The nanobody in this study covered a stretch of β-sheet, the loops at its ends and part of an adjoining helix. This surface, a mixture of charged and nonpolar side chains, belonged to the MpsC domain-containing protein of a Na+-translocating membrane potential-generating system from Tissierellia bacterium. All structures and effects on binding were predicted by computer, and none was measured.

Target sequence, possibly a single domain of the protein: MKRREREKYKARKIIDELTGYLLRNNIKKLSIYLEIEEDRINISLWGQLTCTIPDLEDVIKLMNAKRVPEMEEYYEHLLGSGINANDMNLLGAMVDEASYELKEDRLEVRVTRFI

Starting nanobody: QVQLVESGGGLVQAGDSLRLSCAASGRISRLAIMGWFRQALGKEREFVAVITGSDGSTYYTDSVKGRFTISRDNAKNTVYLQMNSLKPEDTAVYYCARLLSFYYRNGNSPISVLYWGQGTQVTVSS

Residues were numbered sequentially along each chain, without an antibody numbering scheme. Every substitution was made in the binder, and each trial was compared with the reference, the best design up to that point.

## Trial 1: position 103

With Tyr103→Ile in CDR3, predicted affinity rose. The tyrosine had packed against target Leu102, and isoleucine kept that contact while also meeting target Tyr100. A branched aliphatic side chain, well suited to an extended backbone, probably fitted this nonpolar patch more closely. The variant became the reference.

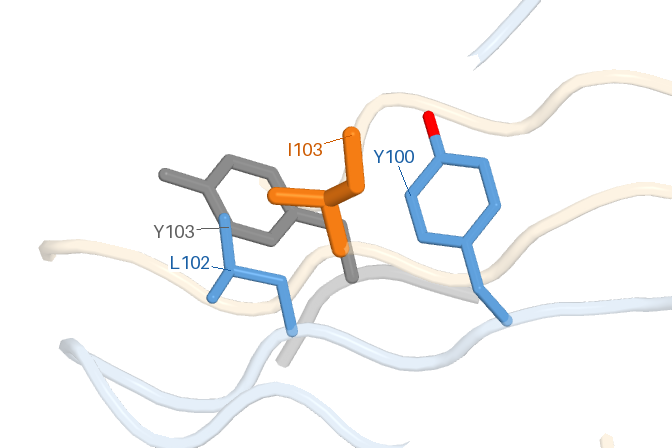
Tyr103→Ile beside target Tyr100 and Leu102, with the old side chain in gray, the new one in orange and target residues in blue. Here and below, any dashes link polar atoms that lie close in one sampled model; the discussion ignores those that don't recur across predictions.

## Trial 2: position 109

Ser109→Ile, also in CDR3, left predicted binding essentially unchanged. Neither residue made lasting contact with the target, so the added nonpolar surface apparently had nothing to bury itself against. A hydrogen bond appeared elsewhere, between binder Ser54 and target Glu108, without evident benefit. The reference was retained.

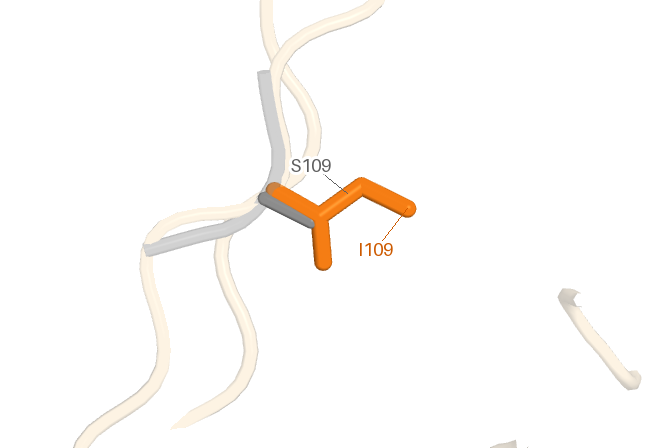
Ser109→Ile, with no target residue near enough to be shown.

## Trial 3: positions 52, 54 and 112

Thr52→Ser and Ser54→Gly in CDR2, together with Ser112→Ile in CDR3, gave a better predicted binder. Where Thr52 had rested against target Glu101, serine formed a hydrogen bond to it. Ser54 had only grazed target Arg110, and glycine lay just as loosely against Arg110 and Glu101. Binder residue 112 exchanged a hydrogen bond to target Glu57 for packing against it.

Other packing shifted too: target Tyr100, for example, gained binder Leu100 as a partner and lost Ile103. Smaller side chains may have let CDR2 settle around Glu101, but the contributions could not be separated. All three substitutions were carried forward.

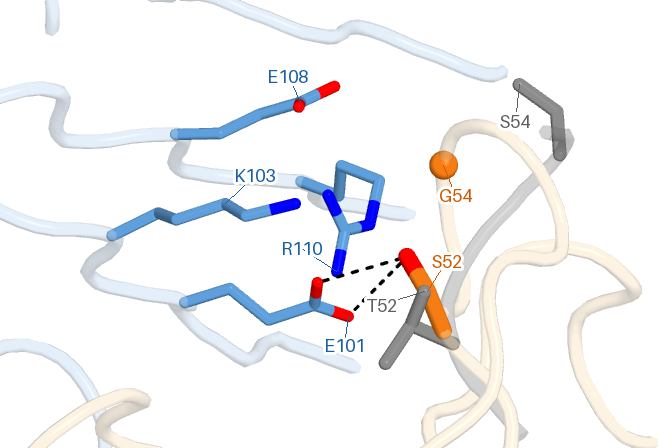
Thr52→Ser and Ser54→Gly near target Glu101, Lys103, Glu108 and Arg110.

## Trial 4: position 99

The modelled interaction grew weaker with Leu99→Tyr in CDR3. Both side chains only brushed target Ser99, and the neighbouring binder Leu100 lost its packing against target Tyr100. The larger ring may have disturbed the loop while adding nothing to the interface. Leucine was kept.

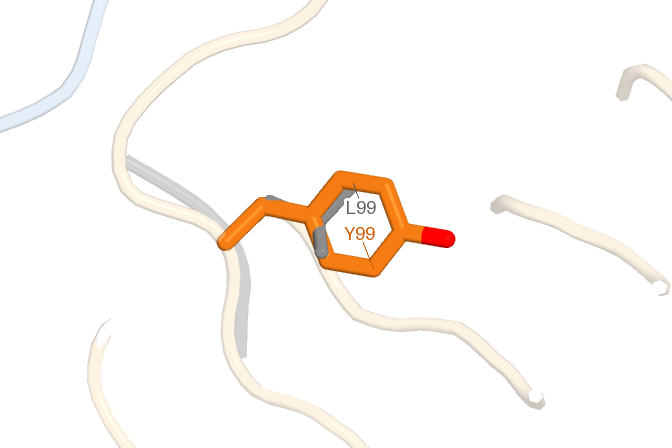
Leu99→Tyr, with no target residue within the range drawn.

## Trial 5: position 52

Ser52→Asn in CDR2 was predicted to be severely damaging. Serine had hydrogen-bonded to target Glu101, whereas the variant could not be placed on the target with confidence, leaving its contacts unknown. Asparagine can also donate hydrogen bonds, so its greater size or different geometry was the likelier difficulty. The reference kept its serine.

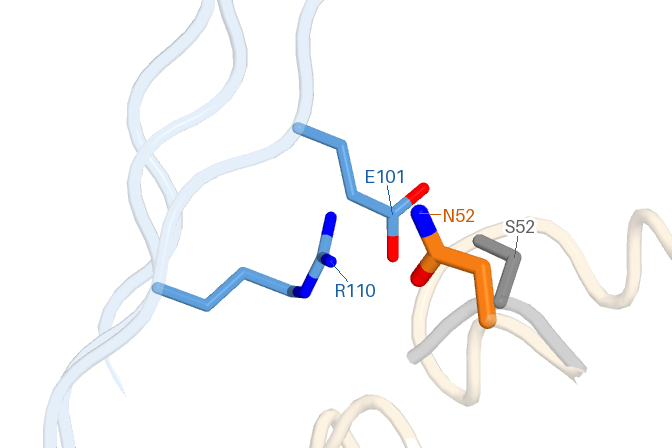
Ser52→Asn alongside target Glu101 and Arg110.

## Trial 6: position 101

Predicted affinity fell on making Ser101→Arg in CDR3. Arginine preserved the serine's packing against target Tyr100 and added a salt bridge to Glu57 on the target helix, so these contacts did not account for the loss. One possibility was that immobilizing and partly desolvating a long, charged side chain cost more than the ion pair returned. The substitution was dropped.

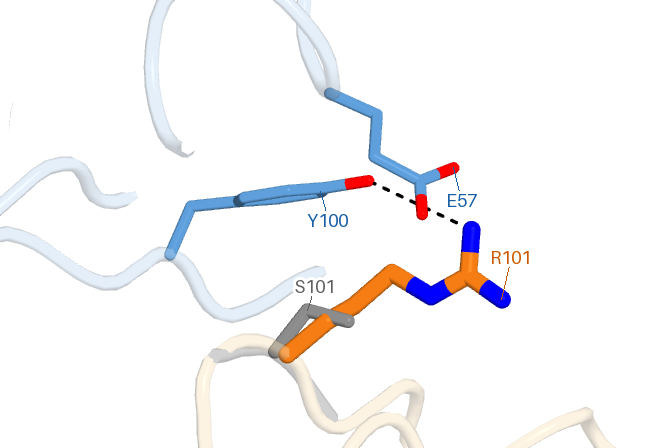
Ser101→Arg with target Glu57 and Tyr100.

## Trial 7: positions 33, 98 and 102

Combining Ile33→Gln in CDR1 with Arg98→Glu and Phe102→Tyr in CDR3 produced a far poorer predicted binder, for which no reliable binding mode emerged. In the reference, Ile33 had packed on target Ser99 and Glu101, Arg98 had formed a salt bridge with target Glu97, and Phe102 had paired its backbone with target Tyr100 and Leu102. Setting a glutamate opposite Glu97 was a plausible source of repulsion, although it was not tested alone. None of the three was retained.

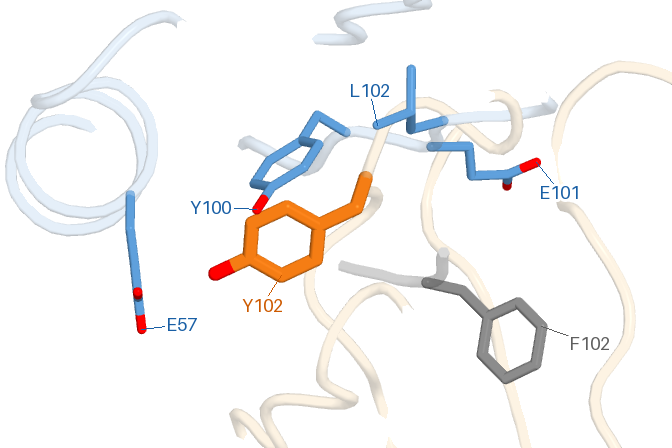
Phe102→Tyr near target Glu57, Tyr100, Glu101 and Leu102.

## Trial 8: position 110

Predicted binding was stronger after Pro110→Arg in CDR3. Neither side chain engaged the target persistently, and the differences lay elsewhere. Binder Asp55 gained a salt bridge to target Lys103, binder Tyr59 packed against the same lysine, and Ile103 regained target Tyr100. Meanwhile, binder Leu100 lost its packing on Tyr100, and Tyr104 its packing on target Glu101 and Lys103.

The effect seemed indirect, arising perhaps from release of the proline's backbone constraint or from added positive charge near a glutamate-rich surface. This design became the reference.

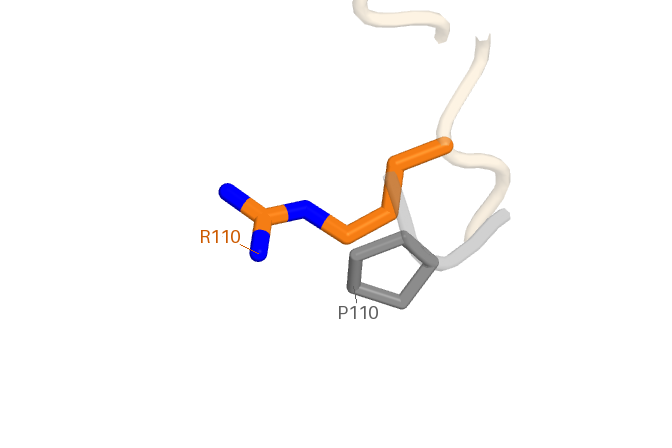
Pro110→Arg, with no target residue close enough to appear.

## Trial 9: position 30

Arg30→Ser in CDR1 was predicted to be tolerated, with no clear gain or loss. The arginine had formed salt bridges with target Glu35 and Glu37 but also lay close to the like charge of target Arg40. Serine made only glancing contact with target Arg40 and Asn42. Lost attraction and relieved repulsion may have roughly cancelled, and the reference stayed as it was.

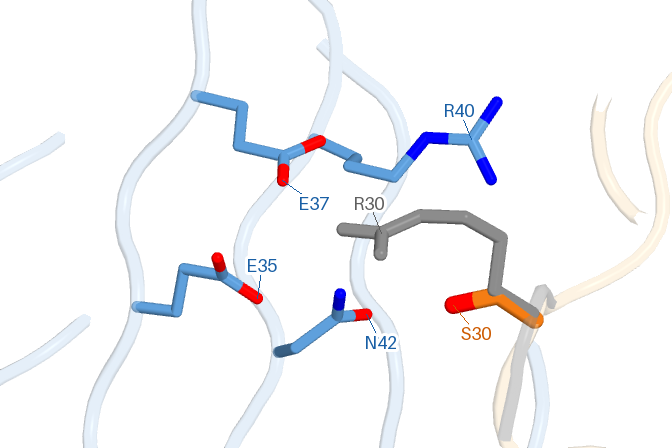
Arg30→Ser among target Glu35, Glu37, Arg40 and Asn42.

## Trial 10: positions 31, 102 and 112

When Leu31→Phe in CDR1 accompanied Phe102→Trp and Ile112→Thr in CDR3, the modelled interaction became stronger. Phe31 lay against target Asn42 and Arg110, as leucine had, but offered a flat ring of the kind that suits amide and guanidinium groups. Trp102 preserved the backbone hydrogen bonds to target Tyr100 and Leu102 and added packing against Glu101 and Lys103, whose methylene groups can support an indole ring. Thr112 largely gave up the isoleucine's contact with target Glu57.

Target Lys103 exchanged binder Tyr59 for a hydrogen bond from Ser57 and packing from Tyr104, while a salt bridge between binder Arg105 and target Asp105 disappeared. Broader aromatic contact was a reasonable explanation, though no single substitution could be credited. All three entered the reference.

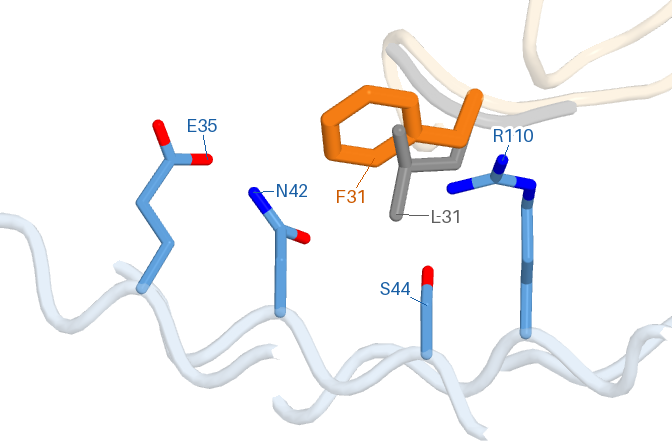
Leu31→Phe near target Glu35, Asn42, Ser44 and Arg110.

## Trial 11: position 114

Predicted affinity hardly moved with Leu114→Val in CDR3. The shorter side chain no longer reached Asn64 on the target helix, but binder Arg98 gained hydrogen bonds to that asparagine and to the backbone of target Ala98. Either these compensated or the leucine's contact had been minor. The variant was not adopted.

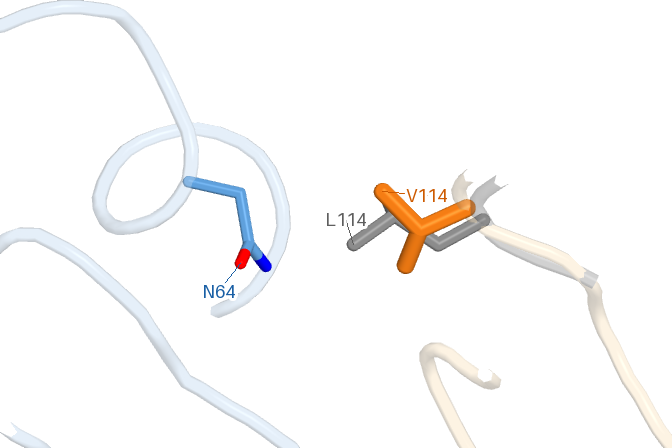
Leu114→Val opposite target Asn64.

## Trial 12: positions 29, 103 and 106

Ser29→Asp in CDR1, made with Ile103→Leu and Asn106→Asp in CDR3, sharply lowered predicted affinity and left the pose uncertain. Ser29 had nestled against target Glu97 and Thr112, hydrogen-bonding to the former through its backbone and also to the latter. Ile103 had covered target Tyr100 and Leu102, and the backbone of Asn106 had bonded to target Glu104. Both new carboxylates would have been close to glutamates, suggesting repulsion, but altered packing at 103 could also have contributed. The set was discarded.

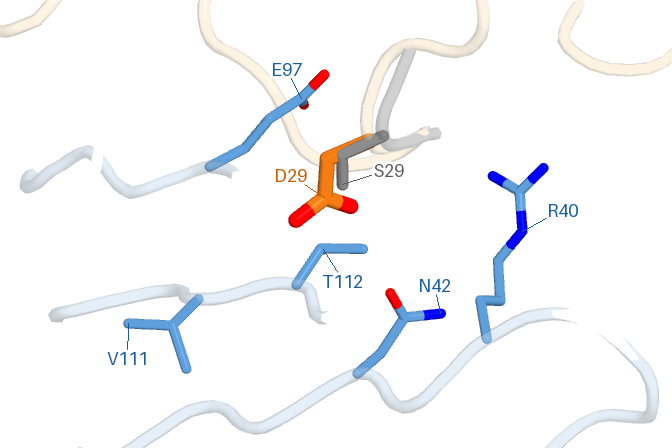
Ser29→Asp near target Arg40, Asn42, Glu97, Val111 and Thr112.

## Trial 13: positions 28, 101 and 102

Predicted binding was much weaker with Ile28→Val in CDR1 plus Ser101→Val and Trp102→Ile in CDR3, and no dependable complex was obtained. Ile28 had made a backbone hydrogen bond to target Arg40, Ser101 had rested on target Tyr100, and Trp102 had combined strand pairing with packing on target Glu101 and Lys103. Removing the indole or crowding position 101 might have unsettled the paired strand, although the cause remained unresolved. The reference was unchanged.

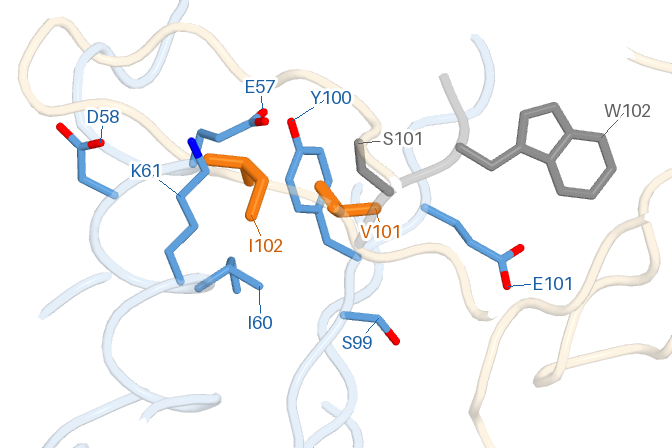
Trp102→Ile and Ser101→Val near target Glu57, Ile60, Lys61, Tyr100 and Glu101.

## Trial 14: positions 52, 104 and 114

Ser52→Lys in CDR2, with Tyr104→Phe and Leu114→Thr in CDR3, greatly weakened the modelled interaction. Lysine replaced the serine's hydrogen bond to target Glu101 with packing and a salt bridge, but brought its charge close to target Arg110. Binder Gly53 lost its backbone hydrogen bond to Glu101, and Ile33 lost its packing on target Ser99 and Glu101.

Phe104 retained the tyrosine's backbone bonds to target Leu102 and Glu104 and its contact with Lys103. Thr114 scarcely reached target Asn64, which gained a hydrogen bond from binder Arg98. Given the earlier result with asparagine, crowding at 52 was the leading suspect, though unproven. These substitutions were set aside.

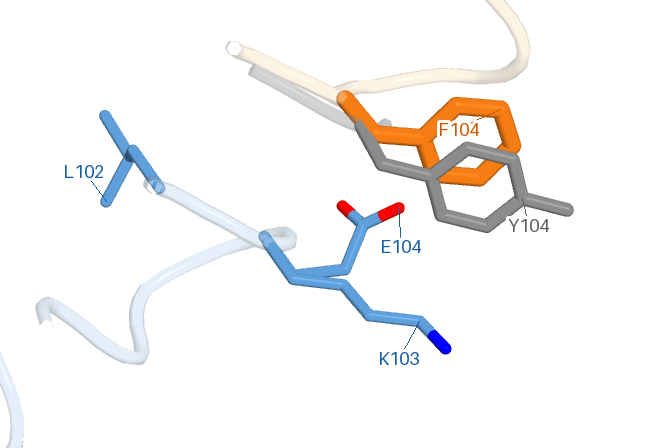
Tyr104→Phe along target Leu102, Lys103 and Glu104.

## Trial 15: positions 31, 54 and 104

Phe31→Asp in CDR1, Gly54→Tyr in CDR2 and Tyr104→Trp in CDR3 were together predicted to be highly damaging, and the variant had no trustworthy placement. Aspartate removed the ring that had covered target Asn42 and Arg110. Tyrosine added bulk where glycine had just skimmed target Glu101 and Arg110, and tryptophan enlarged a residue that had paired with the target strand and packed on Lys103. Lost packing and crowding were both plausible, and the reference was kept.

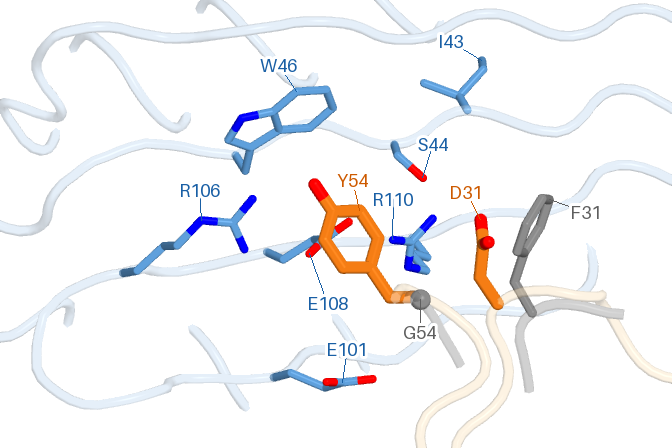
Phe31→Asp and Gly54→Tyr near target Ser44, Trp46, Glu101, Glu108 and Arg110.

## The final design and the target's preferences

The best design was that of trial 10, a far better predicted binder than the start, with a confidently modelled interface. Its net substitutions were Leu31→Phe, Thr52→Ser, Ser54→Gly, Phe102→Trp, Tyr103→Ile, Pro110→Arg and Ser112→Thr.

Final nanobody: QVQLVESGGGLVQAGDSLRLSCAASGRISRFAIMGWFRQALGKEREFVAVISGGDGSTYYTDSVKGRFTISRDNAKNTVYLQMNSLKPEDTAVYYCARLLSWIYRNGNSRITVLYWGQGTQVTVSS

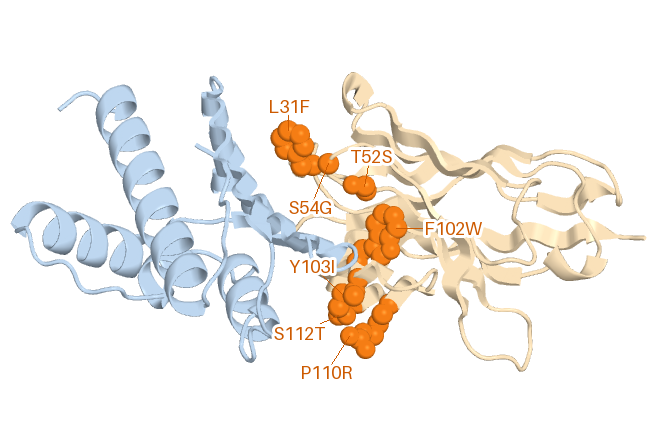
The final complex, with the target in pale blue, the binder in pale orange and side chains that differ from the start as orange spheres.

The predictions favored a CDR3 that paired its backbone with the target strand from Tyr100 to Glu104, through binder residues 100, 102, 104 and 106. Along this segment, binder Leu100 packed against the target helix, a small serine suited 101, and isoleucine at 103 covered target Tyr100 and Leu102. Aromatic rings at binder positions 102 and 104 lay against target Lys103, and another at 31 against target Asn42 and Arg110, although the support for Trp102 and Phe31 came only from combined substitutions.

Around target Glu101, the models favored a compact CDR2 with a small hydrogen-bond donor at 52, accompanied by glycine at 54. Binder Ser29 and Arg98 complemented target Glu97, while Arg27 and Ile28 held the region around target Asp39 and Arg40. Binder positions 30, 109 and 114 accepted the single substitutions tried, and arginine was preferred to proline at 110 despite making no steady contact.

The predictions argued against larger side chains at binder positions 52, 99 and 101 and, less certainly, against acidic residues facing the target's glutamates. An added salt bridge was not in itself a sign of stronger predicted binding.